# Nanobody swaps against an Xcc1710-like domain

The surface covered by this nanobody took in a loop near the target's N-terminus, an exposed strand edge and one face of a helix. The target was an Xcc1710-like domain-containing protein from Gammaproteobacteria.

Target sequence: MKFSADLIDSPYLITAYEAGRIRLGEETLEHNLLLMPERLREPWPVQAIGELTPEMLEQFIAHRPDVVLFGTGAQQQFPPPALFAPLMKAGIGHEVMSTAAACRTYNILMGEGRPVLAALIL

Starting nanobody: QVQLQESGGGLVQAGGSLRLSCAASGGDFSIYEDGWFRQAPGKEREFVAASTWSGDTTYYADSVRGRFTISRDNAKNTVYLEMNSLKPEDTAVYYCAALVNLSSSSDTYKLKSFWGQGTQVTVSS

Numbering runs sequentially along each chain, with no antibody scheme, and residues belong to the binder unless assigned to the target. All structures and outcomes were computed, and none was confirmed by experiment.

At the start, Y109 and L111 in CDR3 formed backbone hydrogen bonds with the target strand at Y17 and T15. CDR1 met the helix, while framework residues F37 and F47 covered target L7 and F3. Each step changed the parent sequence, meaning the best design up to that point.

## 1. N101D

With N101D in CDR3, predicted binding was essentially unaffected. Asparagine had rested against target R104, and aspartate formed a salt bridge with it. That arginine also gained a hydrogen bond from S103 but lost one from S30, so gains and losses may have cancelled. The swap was not kept.

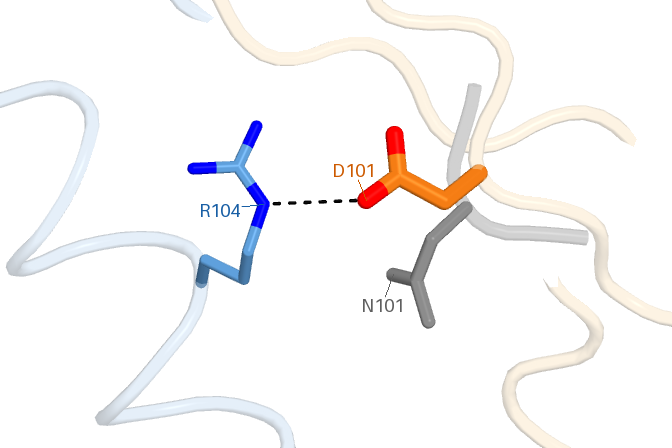
N101D beside target R104, with the old side chain gray, the new one orange and the target blue. In every panel, a dashed line is a polar contact in that particular model; only those that persist from model to model count as bonds in the text.

## 2. Y32L

For Y32L in CDR1, the predicted verdict was strongly favorable. Tyrosine had touched target L13, N107 and G111 and hydrogen-bonded to the N107 backbone. Leucine gave up that bond and settled against target N107 and I108, while E33 gained a hydrogen bond to the backbone of target M1 and F37 reached target F3. A compact hydrophobic side chain probably fitted this helix face better than a ring. This design became the parent sequence.

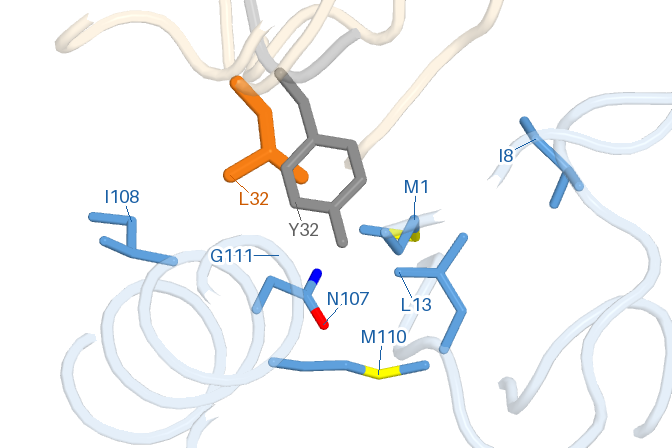
Y32L among target residues including L13, N107, I108 and G111.

## 3. T57R

T57R in CDR2 sent predicted binding sharply downward. In the parent sequence, threonine lay against target E112 and hydrogen-bonded to it. Arginine kept the contact but lost the bond, and formed no salt bridge despite its opposite charge. The short reach of the hydroxyl may have mattered more than charge, and T57 stayed.

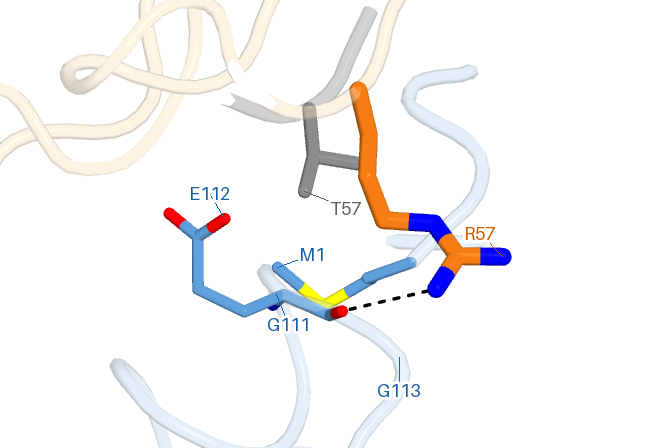
T57R near target M1, G111, E112 and G113.

## 4. Y109L

When Y109L was applied to CDR3, predicted binding went down. Leucine preserved the backbone pairing with target Y17 and the contacts with target I14, C103 and R104, even adding T15 and A16. It could not replace tyrosine's hydrogen bond to target N107, which suggests that the hydroxyl, the ring or both were useful between strand and helix. Tyrosine was retained.

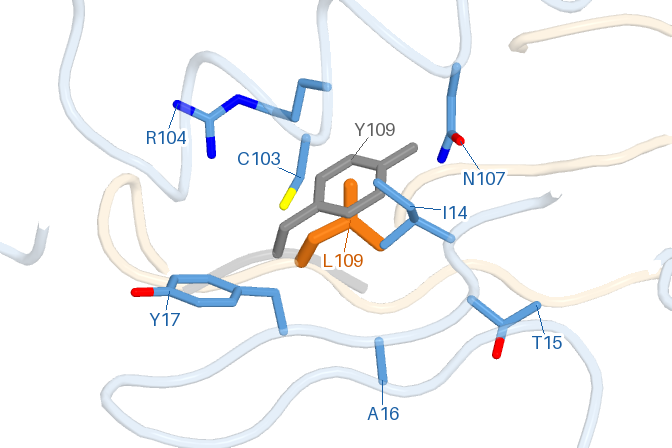
Y109L with target I14 through Y17, C103, R104 and N107.

## 5. G55S

In the case of G55S in CDR2, modelled binding suffered badly. Neither residue made lasting contact with the target, yet L32 lost target N107, F47 lost target F3, and E33 lost its bond to target M1. Glycine may have permitted a loop shape that serine disfavored, although the contacts could not establish this. The swap was dropped.

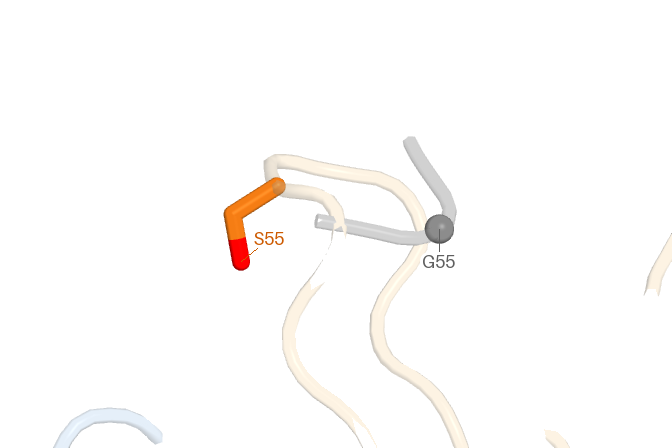
G55S with the old binder laid onto the new pose and no target residue near enough to draw.

## 6. K110E

For K110E in CDR3, the computed verdict was neutral. Lysine and glutamate each only grazed target T15 and A16, so charge probably counted for little at this position. The parent sequence kept its lysine.

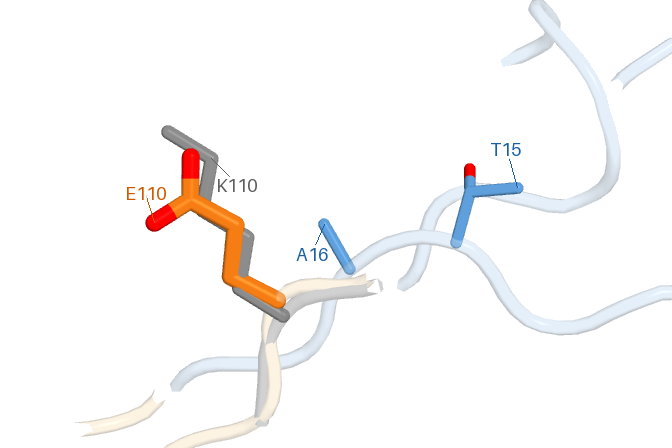
K110E beside target T15 and A16.

## 7. L32F

The predicted direction for L32F in CDR1 was steeply downward. Phenylalanine kept target N107 and reached target M1 and L13, but lost I108 on the target helix. Tyrosine had also missed that residue, supporting the inference that an aromatic ring sat less well here than a branched aliphatic chain. Leucine remained.

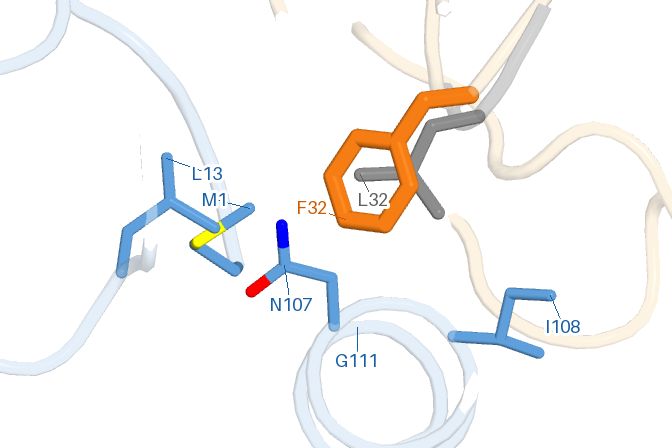
L32F among target M1, L13, N107, I108 and G111.

## 8. S113H

Once S113H was introduced into CDR3, predicted binding fell far. Serine had nestled against target L7 and I8. Histidine held only the latter, and nearby W115 also lost target L7. The ring may have been too bulky for this stretch of the target loop, and it was not carried forward.

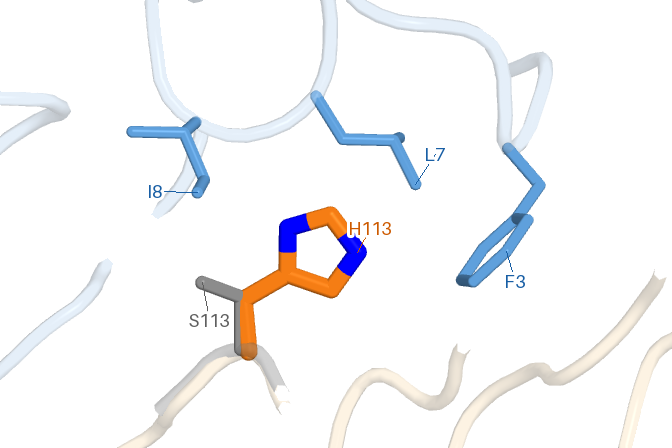
S113H near target F3, L7 and I8.

## 9. E33A

With E33A in CDR1, predicted binding suffered. Glutamate had touched target M1 and F3 and hydrogen-bonded to the M1 backbone, whereas alanine retained only F3. S113 and W115 also lost target L7. A methyl group was perhaps too small to support the target's N-terminal segment, and the parent sequence stood.

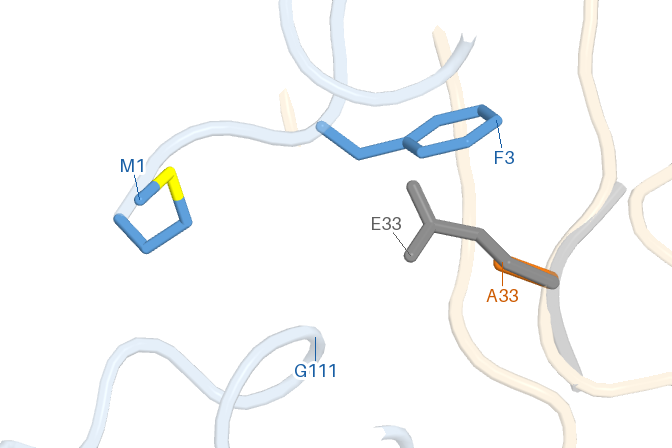
E33A with target M1, F3 and G111.

## 10. Y59W

The modelled verdict on Y59W in CDR2 was unfavorable. Tyrosine had lain against target M1 and K2 and hydrogen-bonded to the backbones of target M1 and G111. Tryptophan merely brushed that glycine, and E33 lost its hold on target M1. The larger ring apparently could not stand in for the phenol, so Y59 stayed.

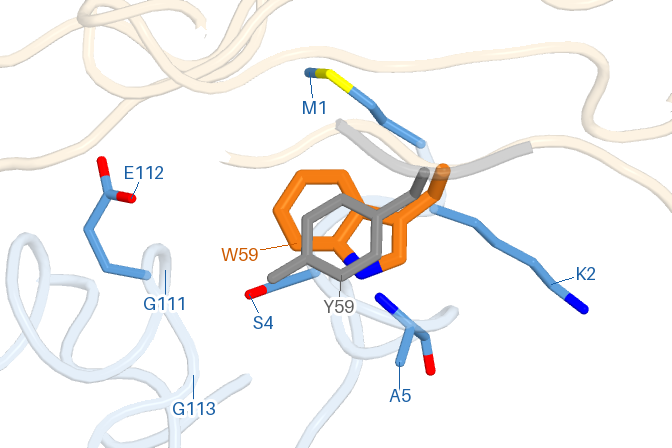
Y59W among target residues including M1, K2 and G111.

## 11. L99I

L99I in CDR3 moved predicted binding downward. Leucine had contacted a hydrophobic cluster of target M1, F3, L7 and I8, of which isoleucine reached only F3 and L7. The side chains are the same size, so branching closer to the backbone was the likely drawback. Leucine was retained.

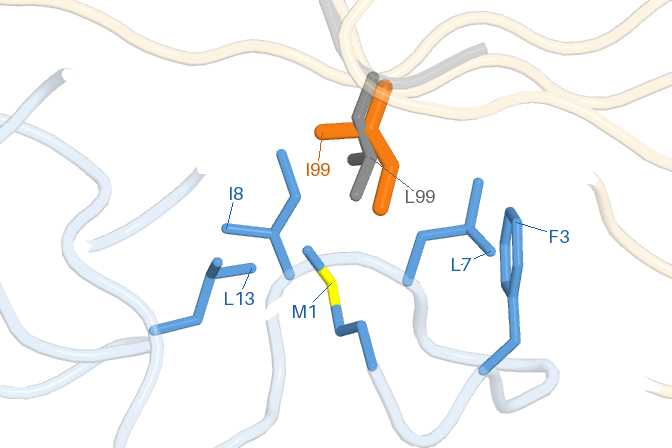
L99I with target M1, F3, L7, I8 and L13.

## 12. Y59M

When Y59M was made in CDR2, expected binding dropped steeply. Methionine reproduced none of tyrosine's hydrogen bonds to the target backbone and found no stable contact of its own. Together with the tryptophan result, this suggested that the position needed a hydroxyl on a rigid ring more than hydrophobic bulk. The swap was discarded.

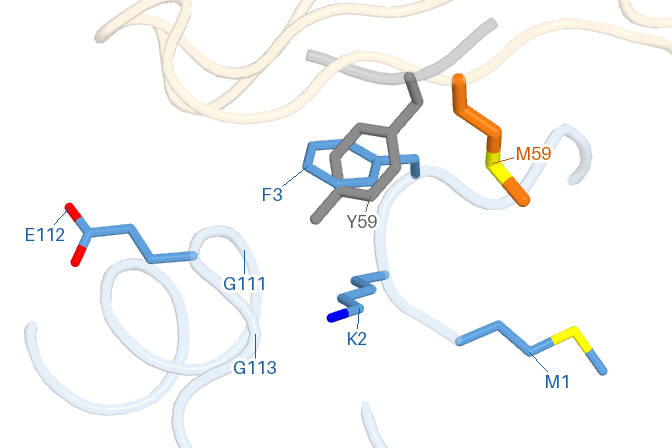
Y59M near target M1 through F3 and G111 through G113.

## 13. D107Y

As for D107Y in CDR3, computed binding suffered greatly. Aspartate had only skimmed target Y17, E18, A19, A74 and A100, and tyrosine skimmed much the same patch. Elsewhere, S113 lost target I8 while Y109 added contact with target N107. These changes did not explain so large a fall. Aspartate stayed.

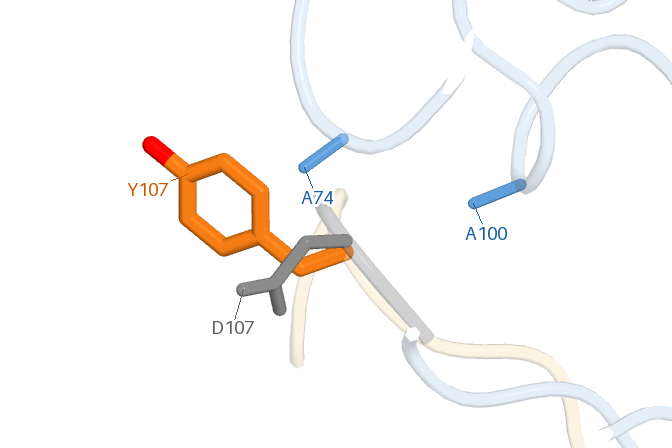
D107Y beside target A74 and A100.

## 14. S113L

For S113L in CDR3, the predicted verdict was strongly unfavorable. Leucine touched target F3 in place of L7 and I8, and both F37 and W115 lost target L7. D56 also came close to the like charge of target E112. As with histidine, extra bulk seemed to disturb the fit of the target loop, and serine was kept.

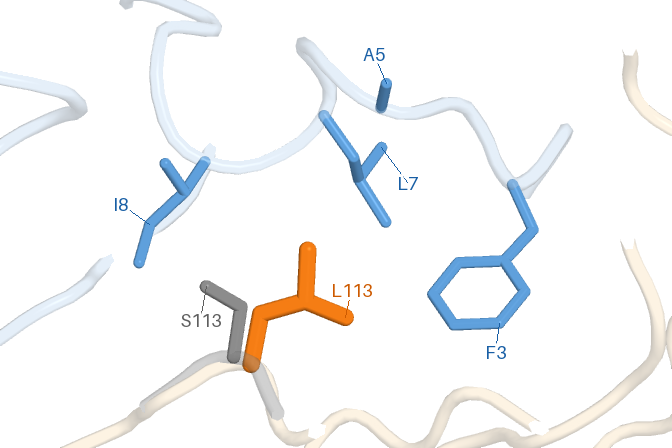
S113L with target F3, A5, L7 and I8.

## 15. T57D

T57D in CDR2 pointed sharply downward in predicted binding. Aspartate lost threonine's hydrogen bond to target E112 and scarcely met that residue, while E33 lost target M1. Charge repulsion may have contributed, but arginine had also fared badly, so loss of threonine's fit was the simpler shared explanation. The parent sequence was unchanged.

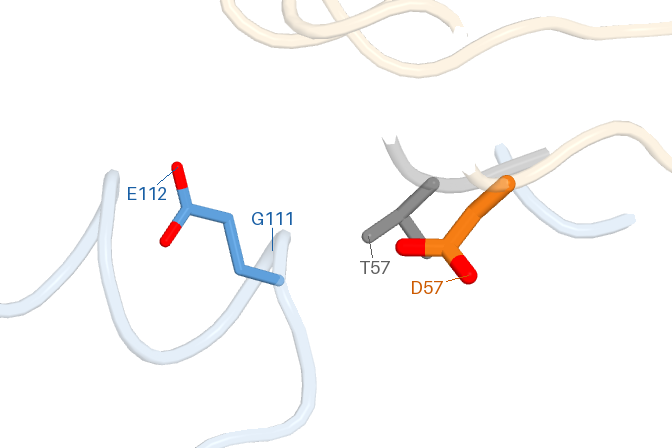
T57D beside target G111 and E112.

## 16. E33F

When E33F was applied to CDR1, modelled binding went down. Phenylalanine gave up target M1, kept F3 and added L7 and G111. Meanwhile S113 lost target L7 and I8, and W115 lost target L7. The ring may have made its contacts at the expense of other binder residues, and it was not kept.

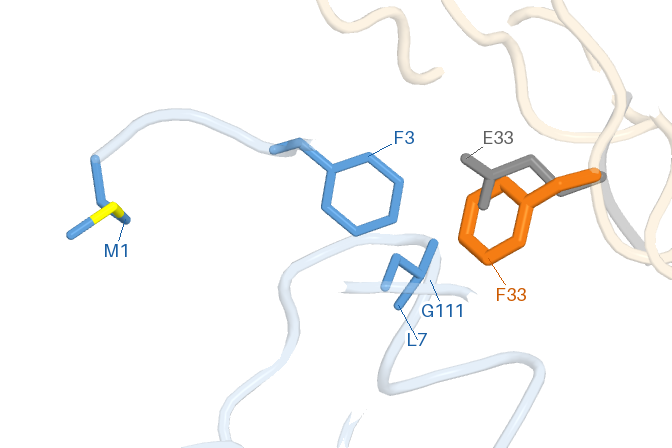
E33F among target M1, F3, L7 and G111.

## 17. D107F

With D107F in CDR3, predicted binding suffered heavily. Aspartate's faint contacts gave way to no persistent contact at all, and F37 lost target A5. The contacts again explained little, though both aromatic results would fit a role for aspartate in shaping CDR3 or facing solvent. D107 remained.

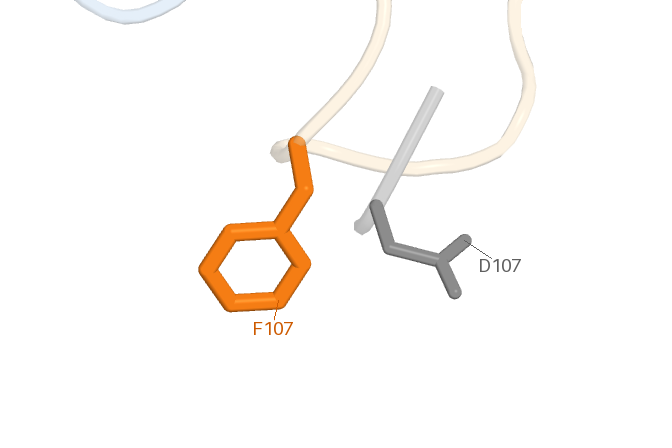
D107F with the old binder laid onto the new pose and no target residue near enough to draw.

## 18. E33I

For E33I in CDR1, the predicted verdict was favorable. Isoleucine lost glutamate's hydrogen bond to target M1 and only lightly touched target F3 and L7. Y59 also lost its bond to target M1 and its contact with target K2, so the contacts did not account for the gain. A medium-sized hydrophobic side chain may have suited a space that alanine underfilled and phenylalanine crowded. The swap was kept.

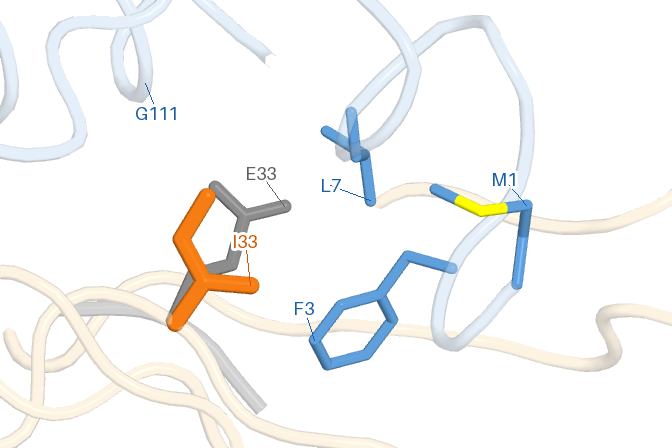
E33I with target M1, F3, L7 and G111.

## The resulting design

The best design overall was Y32L+E33I, with far better predicted binding than the starting nanobody and a confidently modelled interface.

Final sequence: QVQLQESGGGLVQAGGSLRLSCAASGGDFSILIDGWFRQAPGKEREFVAASTWSGDTTYYADSVRGRFTISRDNAKNTVYLEMNSLKPEDTAVYYCAALVNLSSSSDTYKLKSFWGQGTQVTVSS

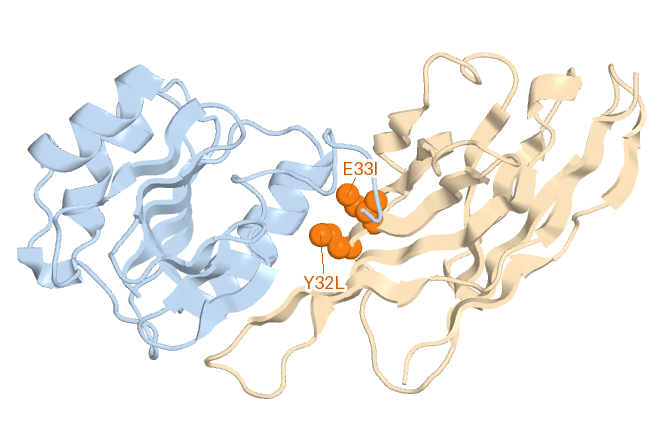
The whole final complex, with the target pale blue, the binder pale orange and the Y32L+E33I side chains as orange spheres.

## What this target wants from a binder

Along the target strand, the predictions favored backbone pairing through Y109 and L111, with the tyrosine also bonding to target N107. On the helix, they favored leucine at binder position 32 against target N107 and I108, threonine at 57 beside target E112, and tyrosine at 59 bonding to the backbone of target G111. S30 and N101 engaged target R104, where adding a salt bridge brought no predicted benefit.

Near the target's N-terminal loop, the favored design placed F47 on target F3 and L99 on target I8, with a mid-sized aliphatic residue at 33 and a small serine at 113.

The predictions argued against aromatic rings at binder positions 32, 33 and 107, alanine at 33, either charge at 57, isoleucine at 99, bulk at 113, and the replacements tried for Y59 and Y109. They also favored keeping G55 and D107, even though these residues made little direct contact with the target.